Designing a minibinder against canine interleukin-1 alpha

A tryptophan on one strand of canine interleukin-1 alpha was the landmark of this binding site, which also included two arginines and several aliphatic side chains. All structures and outcomes here were computed, and none was tested experimentally.

Target sequence: SVAYNFHNNEKYNYIRIIKSQFILNDNLNQSIVRQTGGNYLMTAALQNLDDAVKFDMGAYTSEDSKLPVTLRISKTRLFVSAQNEDEPVLLKEMPETPKTIRDETNLLFFWERHGSKHYFKSVAQPKLFIATQERKLVHMARGQPSITDFRLLETQP

Starting binder, 74 residues: SAEERMLAGETMAELEARKARLNRQIDGVVRAMMADDSDDGDEERREFRLLIVLLRRLGLTQKAMRAKRAAMNQ

Co-folded model of the target and the binder:
Amino acid sequence: SVAYNFHNNEKYNYIRIIKSQFILNDNLNQSIVRQTGGNYLMTAALQNLDDAVKFDMGAYTSEDSKLPVTLRISKTRLFVSAQNEDEPVLLKEMPETPKTIRDETNLLFFWERHGSKHYFKSVAQPKLFIATQERKLVHMARGQPSITDFRLLETQP
Amino acid sequence: SAEERMLAGETMAELEARKARLNRQIDGVVRAMMADDSDDGDEERREFRLLIVLLRRLGLTQKAMRAKRAAMNQ
Repeated sequence: SVAYNFHNNEKYNYIRIIKSQFILNDNLNQSIVRQTGGNYLMTAALQNLDDAVKFDMGAYTSEDSKLPVTLRISKTRLFVSAQNEDEPVLLKEMPETPKTIRDETNLLFFWERHGSKHYFKSVAQPKLFIATQERKLVHMARGQPSITDFRLLETQP
Repeated sequence: SAEERMLAGETMAELEARKARLNRQIDGVVRAMMADDSDDGDEERREFRLLIVLLRRLGLTQKAMRAKRAAMNQ
């Protein structure tokens, strides 16, 4: 039988930025960079981390002891948006940080941490994580062969 | 909830003070999490859970402040 999900209007309310201007490195020590002129992200081995994308992490409320966050490119209006499995994430321009997110949860990721390893699980499709792989744009994946664990690096003041 | 009822009874000044206190606590926890490179998983999980609790409390405080501002404008 079909059970209607009348509570699928779960909403997430913006709280604040909890971390600013940080870099994401995958477990091969490649940093996330923006594809020139595009709305996609890729990885590169950088000797100068000034060239890496810097992110701001915005925290939202959740009812289930999870921490949904947005990842915005610092000093821009561009947010990382989850896509389907094996599809590249998109940089989506928003006029401002959304105060409330109800149905379009592609901007939200559950931030998960295990030691120095950080994971960003899609709220919209919780089997998928932000992931990297050589010769691919940053994309959504379940895990191997894609790399789903990141280190968060603070930039110098 | 009981916390929401308590916050509805606070003045705007009390809510602002609570917000400031919570922001200082959140900043401290985040700073500790970013400085911690140990493999003590229990301490890391405790810090993360504390961060979630503090953020939930801040969210409720902000909601109460919005409601109080709306009531003052009626």

The binder's second helix met target Arg16, Lys19, Trp111 and Arg113, while its third ran from Arg113 past Leu67 to Ile15. Each variant mutated the best binder so far, called the incumbent.

I52L+R56E changed binder Ile52, which rested on target Ser65, Lys66 and Leu67, and Arg56, which grazed target Ser62. The binder's predicted hold was essentially unchanged, so the incumbent stayed. Leu52 kept Ser65 and Leu67 while binder Phe48 picked up Lys66, perhaps balancing the exchange.

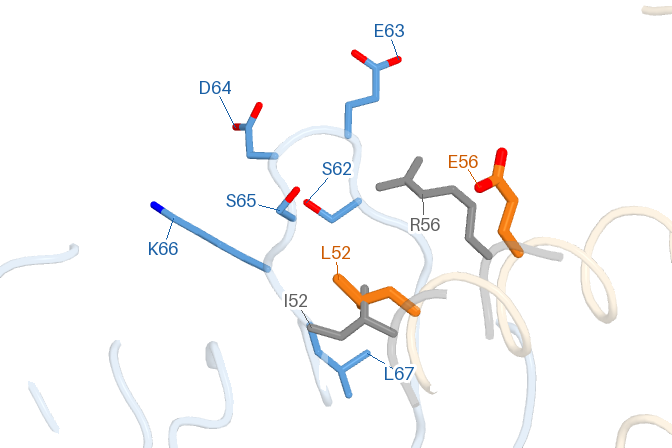
I52L+R56E beside target Ser62 through Leu67, with old side chains gray, new ones orange and target residues blue. Here and below, any dashes link polar atoms that lie close in one sampled model; the text counts only contacts that most of the models share.

N23W+L51Y replaced binder Asn23, hydrogen-bonded to target Arg16, and Leu51, which brushed target Leu67 and Trp111. Against the incumbent, it was predicted to lose heavily on binding. No reliable pose emerged. Crowding by the large rings was plausible, but neither mutation could be singled out.

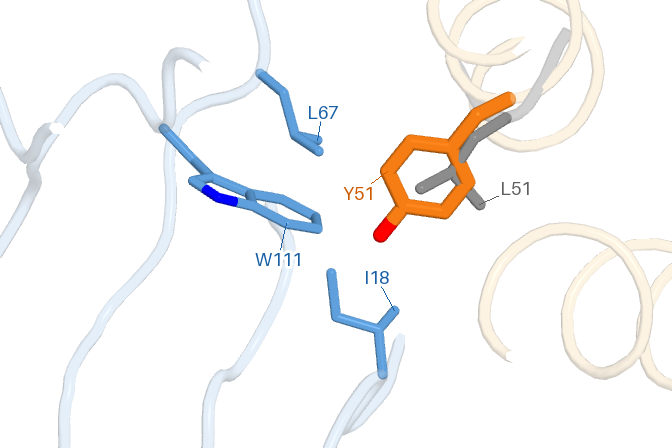
L51Y with target Ile18, Leu67 and Trp111.

I26Q altered a binder isoleucine that only skimmed target Arg16 and Ile18. Modelled affinity fell sharply. Gln26 hydrogen-bonded to Arg16, but contacts elsewhere with target Trp111, Leu67 and Lys66 disappeared. A polar group here may have unsettled the packing, outweighing its new bond.

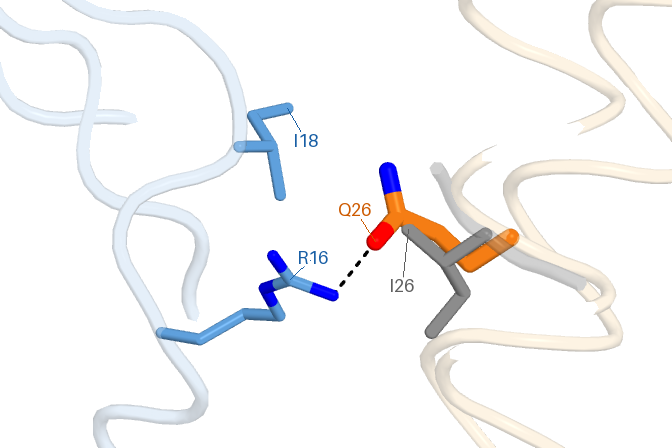
I26Q with target Arg16 and Ile18.

M34H+R56W replaced binder Met34, which lay against target Lys19 and Trp111, and Arg56, near target Ser62. Predicted affinity was diminished. His34 met target Glu154 instead, and Trp56 merely brushed target Ile15. Losing methionine's nonpolar packing was a possible cause, though the mutations were not separated.

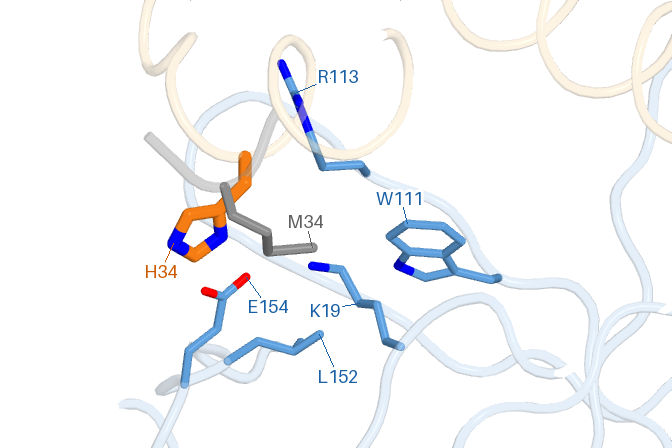
M34H with target Lys19, Trp111 and Glu154.

F48L+L55E changed binder Phe48, against target Leu67 and Trp111, and Leu55, nestled among target Ile15, Ile18, Ala59 and Leu67. The variant was predicted to bind far less strongly than the incumbent. It could not be placed with confidence. Burying glutamate among nonpolar residues was probably costly, although F48L may have contributed.

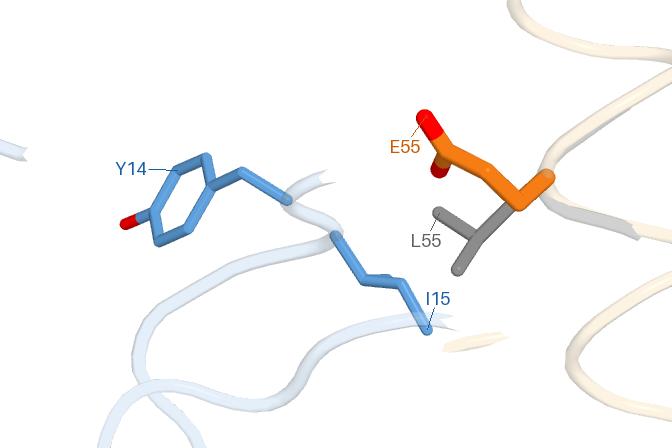
L55E with target Tyr14 and Ile15, the old binder overlaid on the new pose.

M33L replaced a binder methionine lying across target Trp111 and Arg113. The modelled hold stayed about the same, and the mutation was not kept. Leu33 retained the Trp111 contact and a backbone hydrogen bond to Arg113, while binder Asp36 gained a salt bridge to that arginine, perhaps compensating for lost packing.

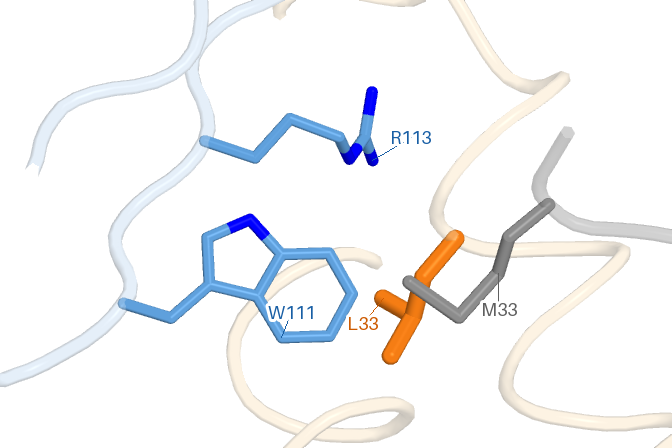
M33L with target Trp111 and Arg113.

I52L alone revisited the binder isoleucine on target Ser65, Lys66 and Leu67. It won narrowly on predicted binding and became the incumbent. Leu52 touched Ser65 and Leu67, and no new contact explained the gain. The earlier tie suggested that R56E had cancelled a small benefit.

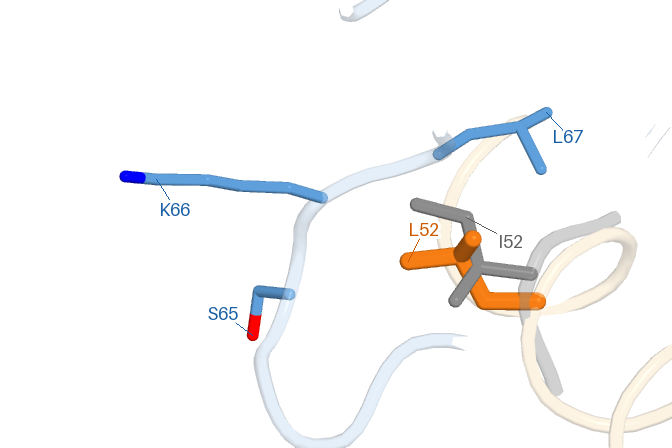
I52L with target Ser65, Lys66 and Leu67.

M34L+E47Q changed binder Met34, now against target Trp111, His118 and Leu152, and Glu47, salt-bridged to target Arg113. Computed affinity climbed slightly, and both mutations were carried forward. Leu34 lay on Lys19 and Leu152 of the target, while Gln47 hydrogen-bonded to Arg113. A neutral partner apparently sufficed for that arginine, though neither mutation could claim the gain.

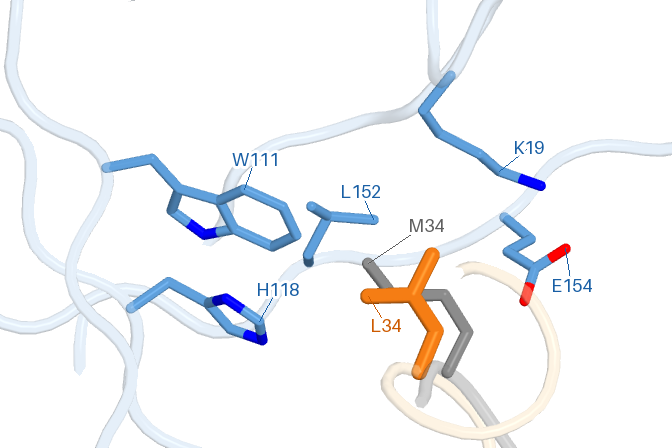
M34L with target Lys19, Trp111, His118 and Leu152.

N23Y+M33W put aromatic rings in place of binder Asn23, bonded to target Arg16, and Met33, on target Trp111 and Arg113. Predicted affinity was retained, leaving the incumbent in place. Both rings leaned on the same partners and kept their backbone hydrogen bonds, suggesting room for bulk at these positions.

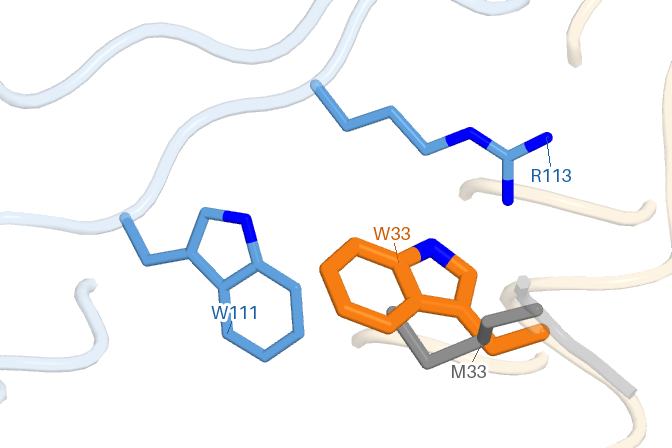
M33W with target Trp111 and Arg113.

D39G+F48M altered binder Asp39, a loop residue with no lasting target contact, and Phe48, on target Leu67. The variant was expected to bind slightly more strongly and became the incumbent. Met48 kept Leu67, Gly39 grazed target Gly115, and binder Leu34, Leu51 and Leu52 gained packing. Added flexibility from either mutation may have let the helices settle.

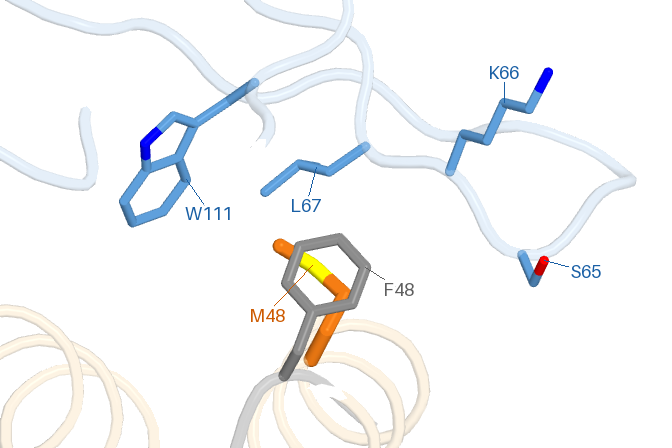
F48M with target Ser65, Lys66, Leu67 and Trp111.

E44L+L52E replaced binder Glu44, which salt-bridged target Arg113 and bonded to the Gly115 backbone, and Leu52, on target Ser65 through Leu67. The predicted hold loosened. Leu44 touched both partners without those polar bonds, and Glu52 lost Ser65. Either the missing bonds or a charge beside nonpolar Leu67 could have been responsible.

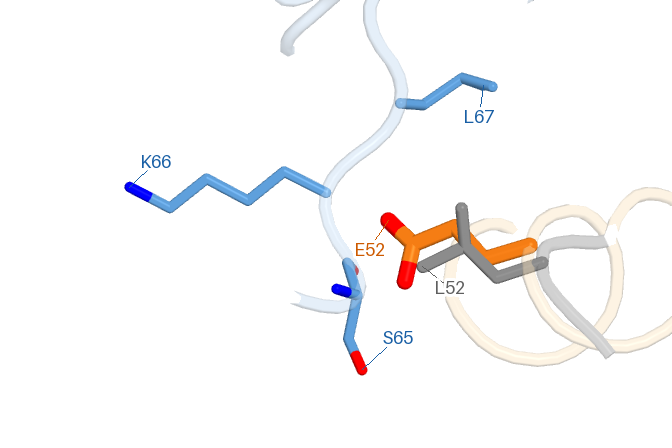
L52E with target Ser65, Lys66 and Leu67.

L51V shortened a binder leucine resting on target Leu67. It tied on predicted binding and was set aside. Val51 scarcely reached Leu67, which suggested that this particular contact contributed little.

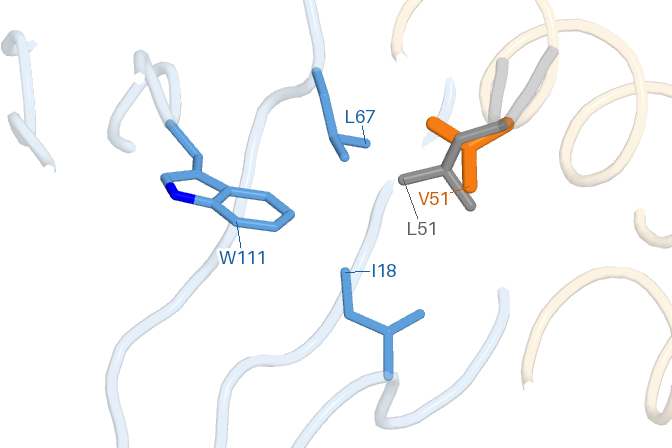
L51V with target Ile18, Leu67 and Trp111.

D37E+E44K lengthened binder Asp37, on target Ser116, and reversed the charge of Glu44, paired with target Arg113. Modelled affinity was preserved, and the incumbent stayed. Glu37 kept Ser116. Lys44 sat close to the like-charged arginine, yet packed there and hydrogen-bonded to the target's Gly115 backbone, implying that the salt bridge was dispensable.

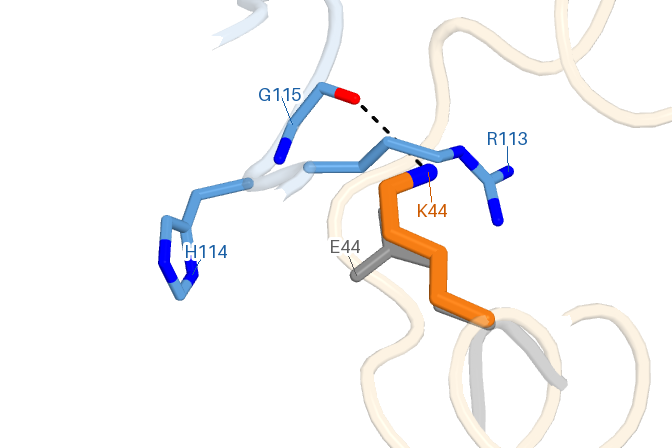
E44K with target Arg113, His114 and Gly115.

D37T removed the charge from the binder loop residue touching target Ser116. Computed affinity matched the incumbent's, so the mutation was not adopted. Thr37 made the same contact, which apparently needed no charge.

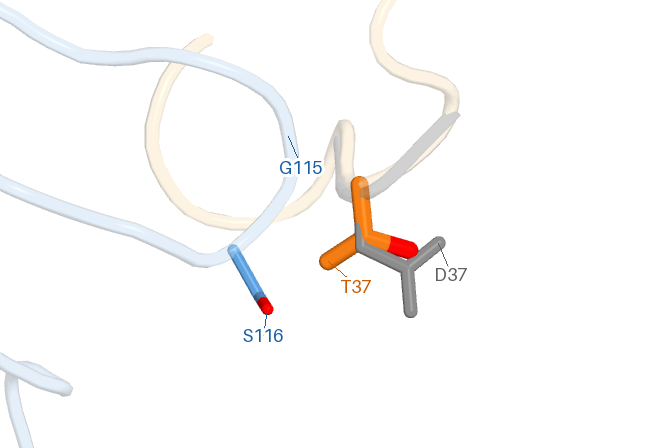
D37T with target Gly115 and Ser116.

N23V+M48V put valines in place of binder Asn23, bonded to target Arg16, and Met48, on target Leu67. The variant was predicted to bind slightly less strongly. Val23 touched Arg16 without bonding, binder Asp27 lost its salt bridge there, and Val48 no longer reached Leu67. Any of these losses, or valine's poor fit to helices, might have mattered.

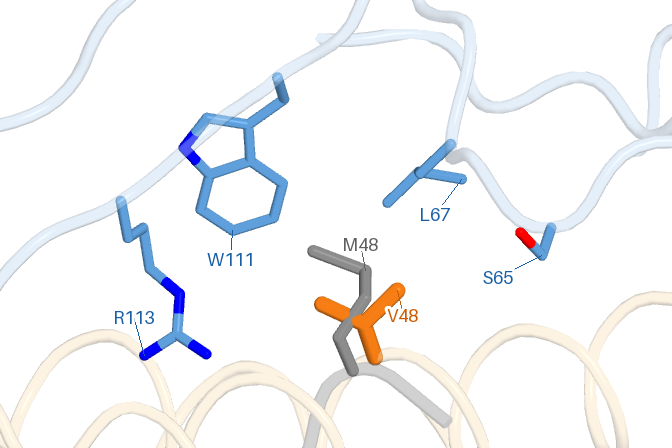
M48V with target Ser65, Leu67, Trp111 and Arg113.

N23E+E44Q changed binder Asn23 and Glu44, the polar partners of target Arg16 and Arg113 respectively. The expected hold was about the same, and neither mutation was kept. Glu23 hardly met Arg16 despite its opposite charge. Gln44 retained Arg113 packing and the bond to target Gly115, which may have been enough.

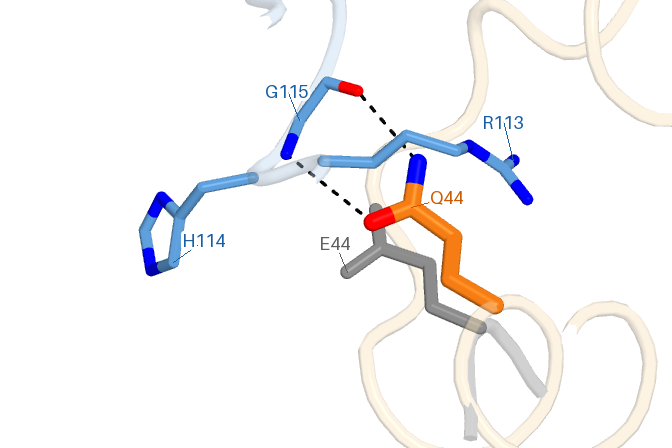
E44Q with target Arg113, His114 and Gly115.

E44W placed a large ring where binder Glu44 met target Arg113, His114 and Gly115. The prediction was a tie on binding, so the incumbent remained. Trp44 lay against target Trp111, Arg113 and His118, and that packing probably offset the lost polar bonds.

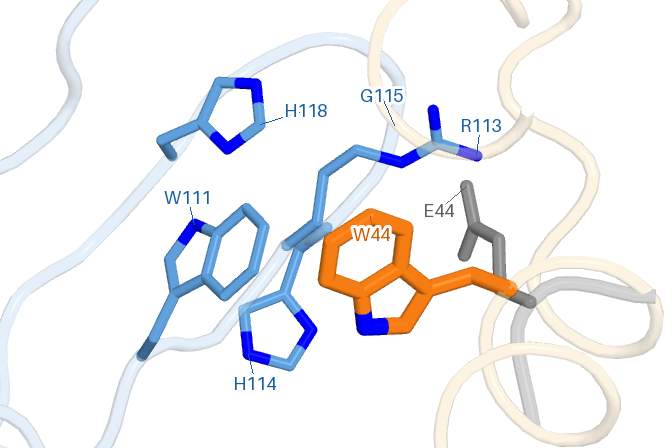
E44W with target Trp111, Arg113 and His118.

D37T+G59Y changed binder Asp37, on target Ser116, and Gly59, which just reached target Ile15. Predicted affinity climbed slightly, and both mutations were kept. Thr37 stayed on Ser116, while Tyr59 covered target Asn13, Ile15 and Thr61 and hydrogen-bonded to Asn13. Since D37T alone had tied, the tyrosine likely supplied the gain.

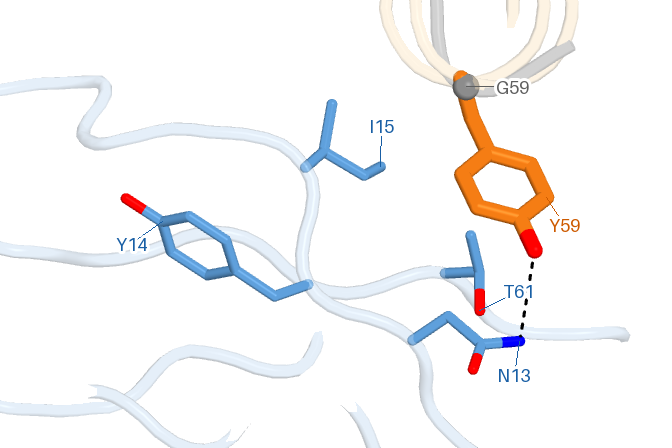
G59Y with target Asn13, Tyr14, Ile15 and Thr61.

The best design overall carried M34L+D37T+D39G+E47Q+F48M+I52L+G59Y. Its small steps added up to far better predicted binding than the start, with a confidently modelled interface.

Final binder: SAEERMLAGETMAELEARKARLNRQIDGVVRAMLADTSGDGDEERRQMRLLLVLLRRLYLTQKAMRAKRAAMNQ

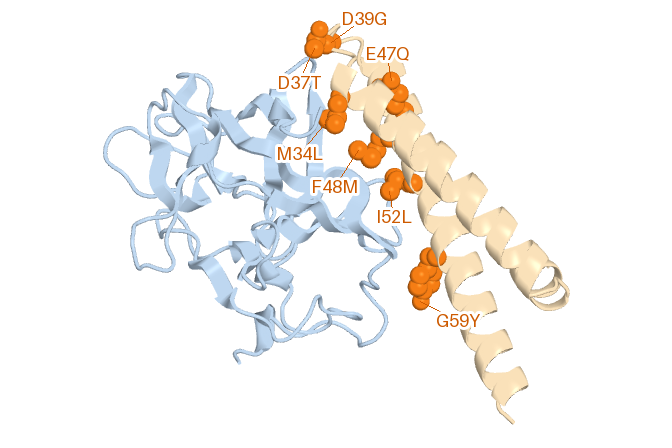
The final complex, with the target pale blue, the binder pale orange and mutated side chains as orange spheres.

For this target, the predictions favored a nonpolar third-helix face, with binder Met48, Leu52 and Leu55 around target Leu67, and Leu55 and Leu58 on target Ile15. Binder Tyr59 extended that face toward target Asn13. On the second helix, they favored hydrophobic side chains at 33 and 34 over target Trp111, with methionine, leucine or tryptophan accepted at 33.

Polar contacts framed this core: binder Asn23 and Asp27 met target Arg16, binder Glu44 and Gln47 met target Arg113, and binder Gln62 bonded to the target's Ile15 backbone. Position 44 also accepted lysine, glutamine and tryptophan, making L52E the likelier liability in E44L+L52E. The predictions argued most directly against glutamine at binder position 26 and, from paired mutations only, against glutamate at 52 or 55, histidine at 34, valines at 23 and 48, and large rings at 23 and 51 together.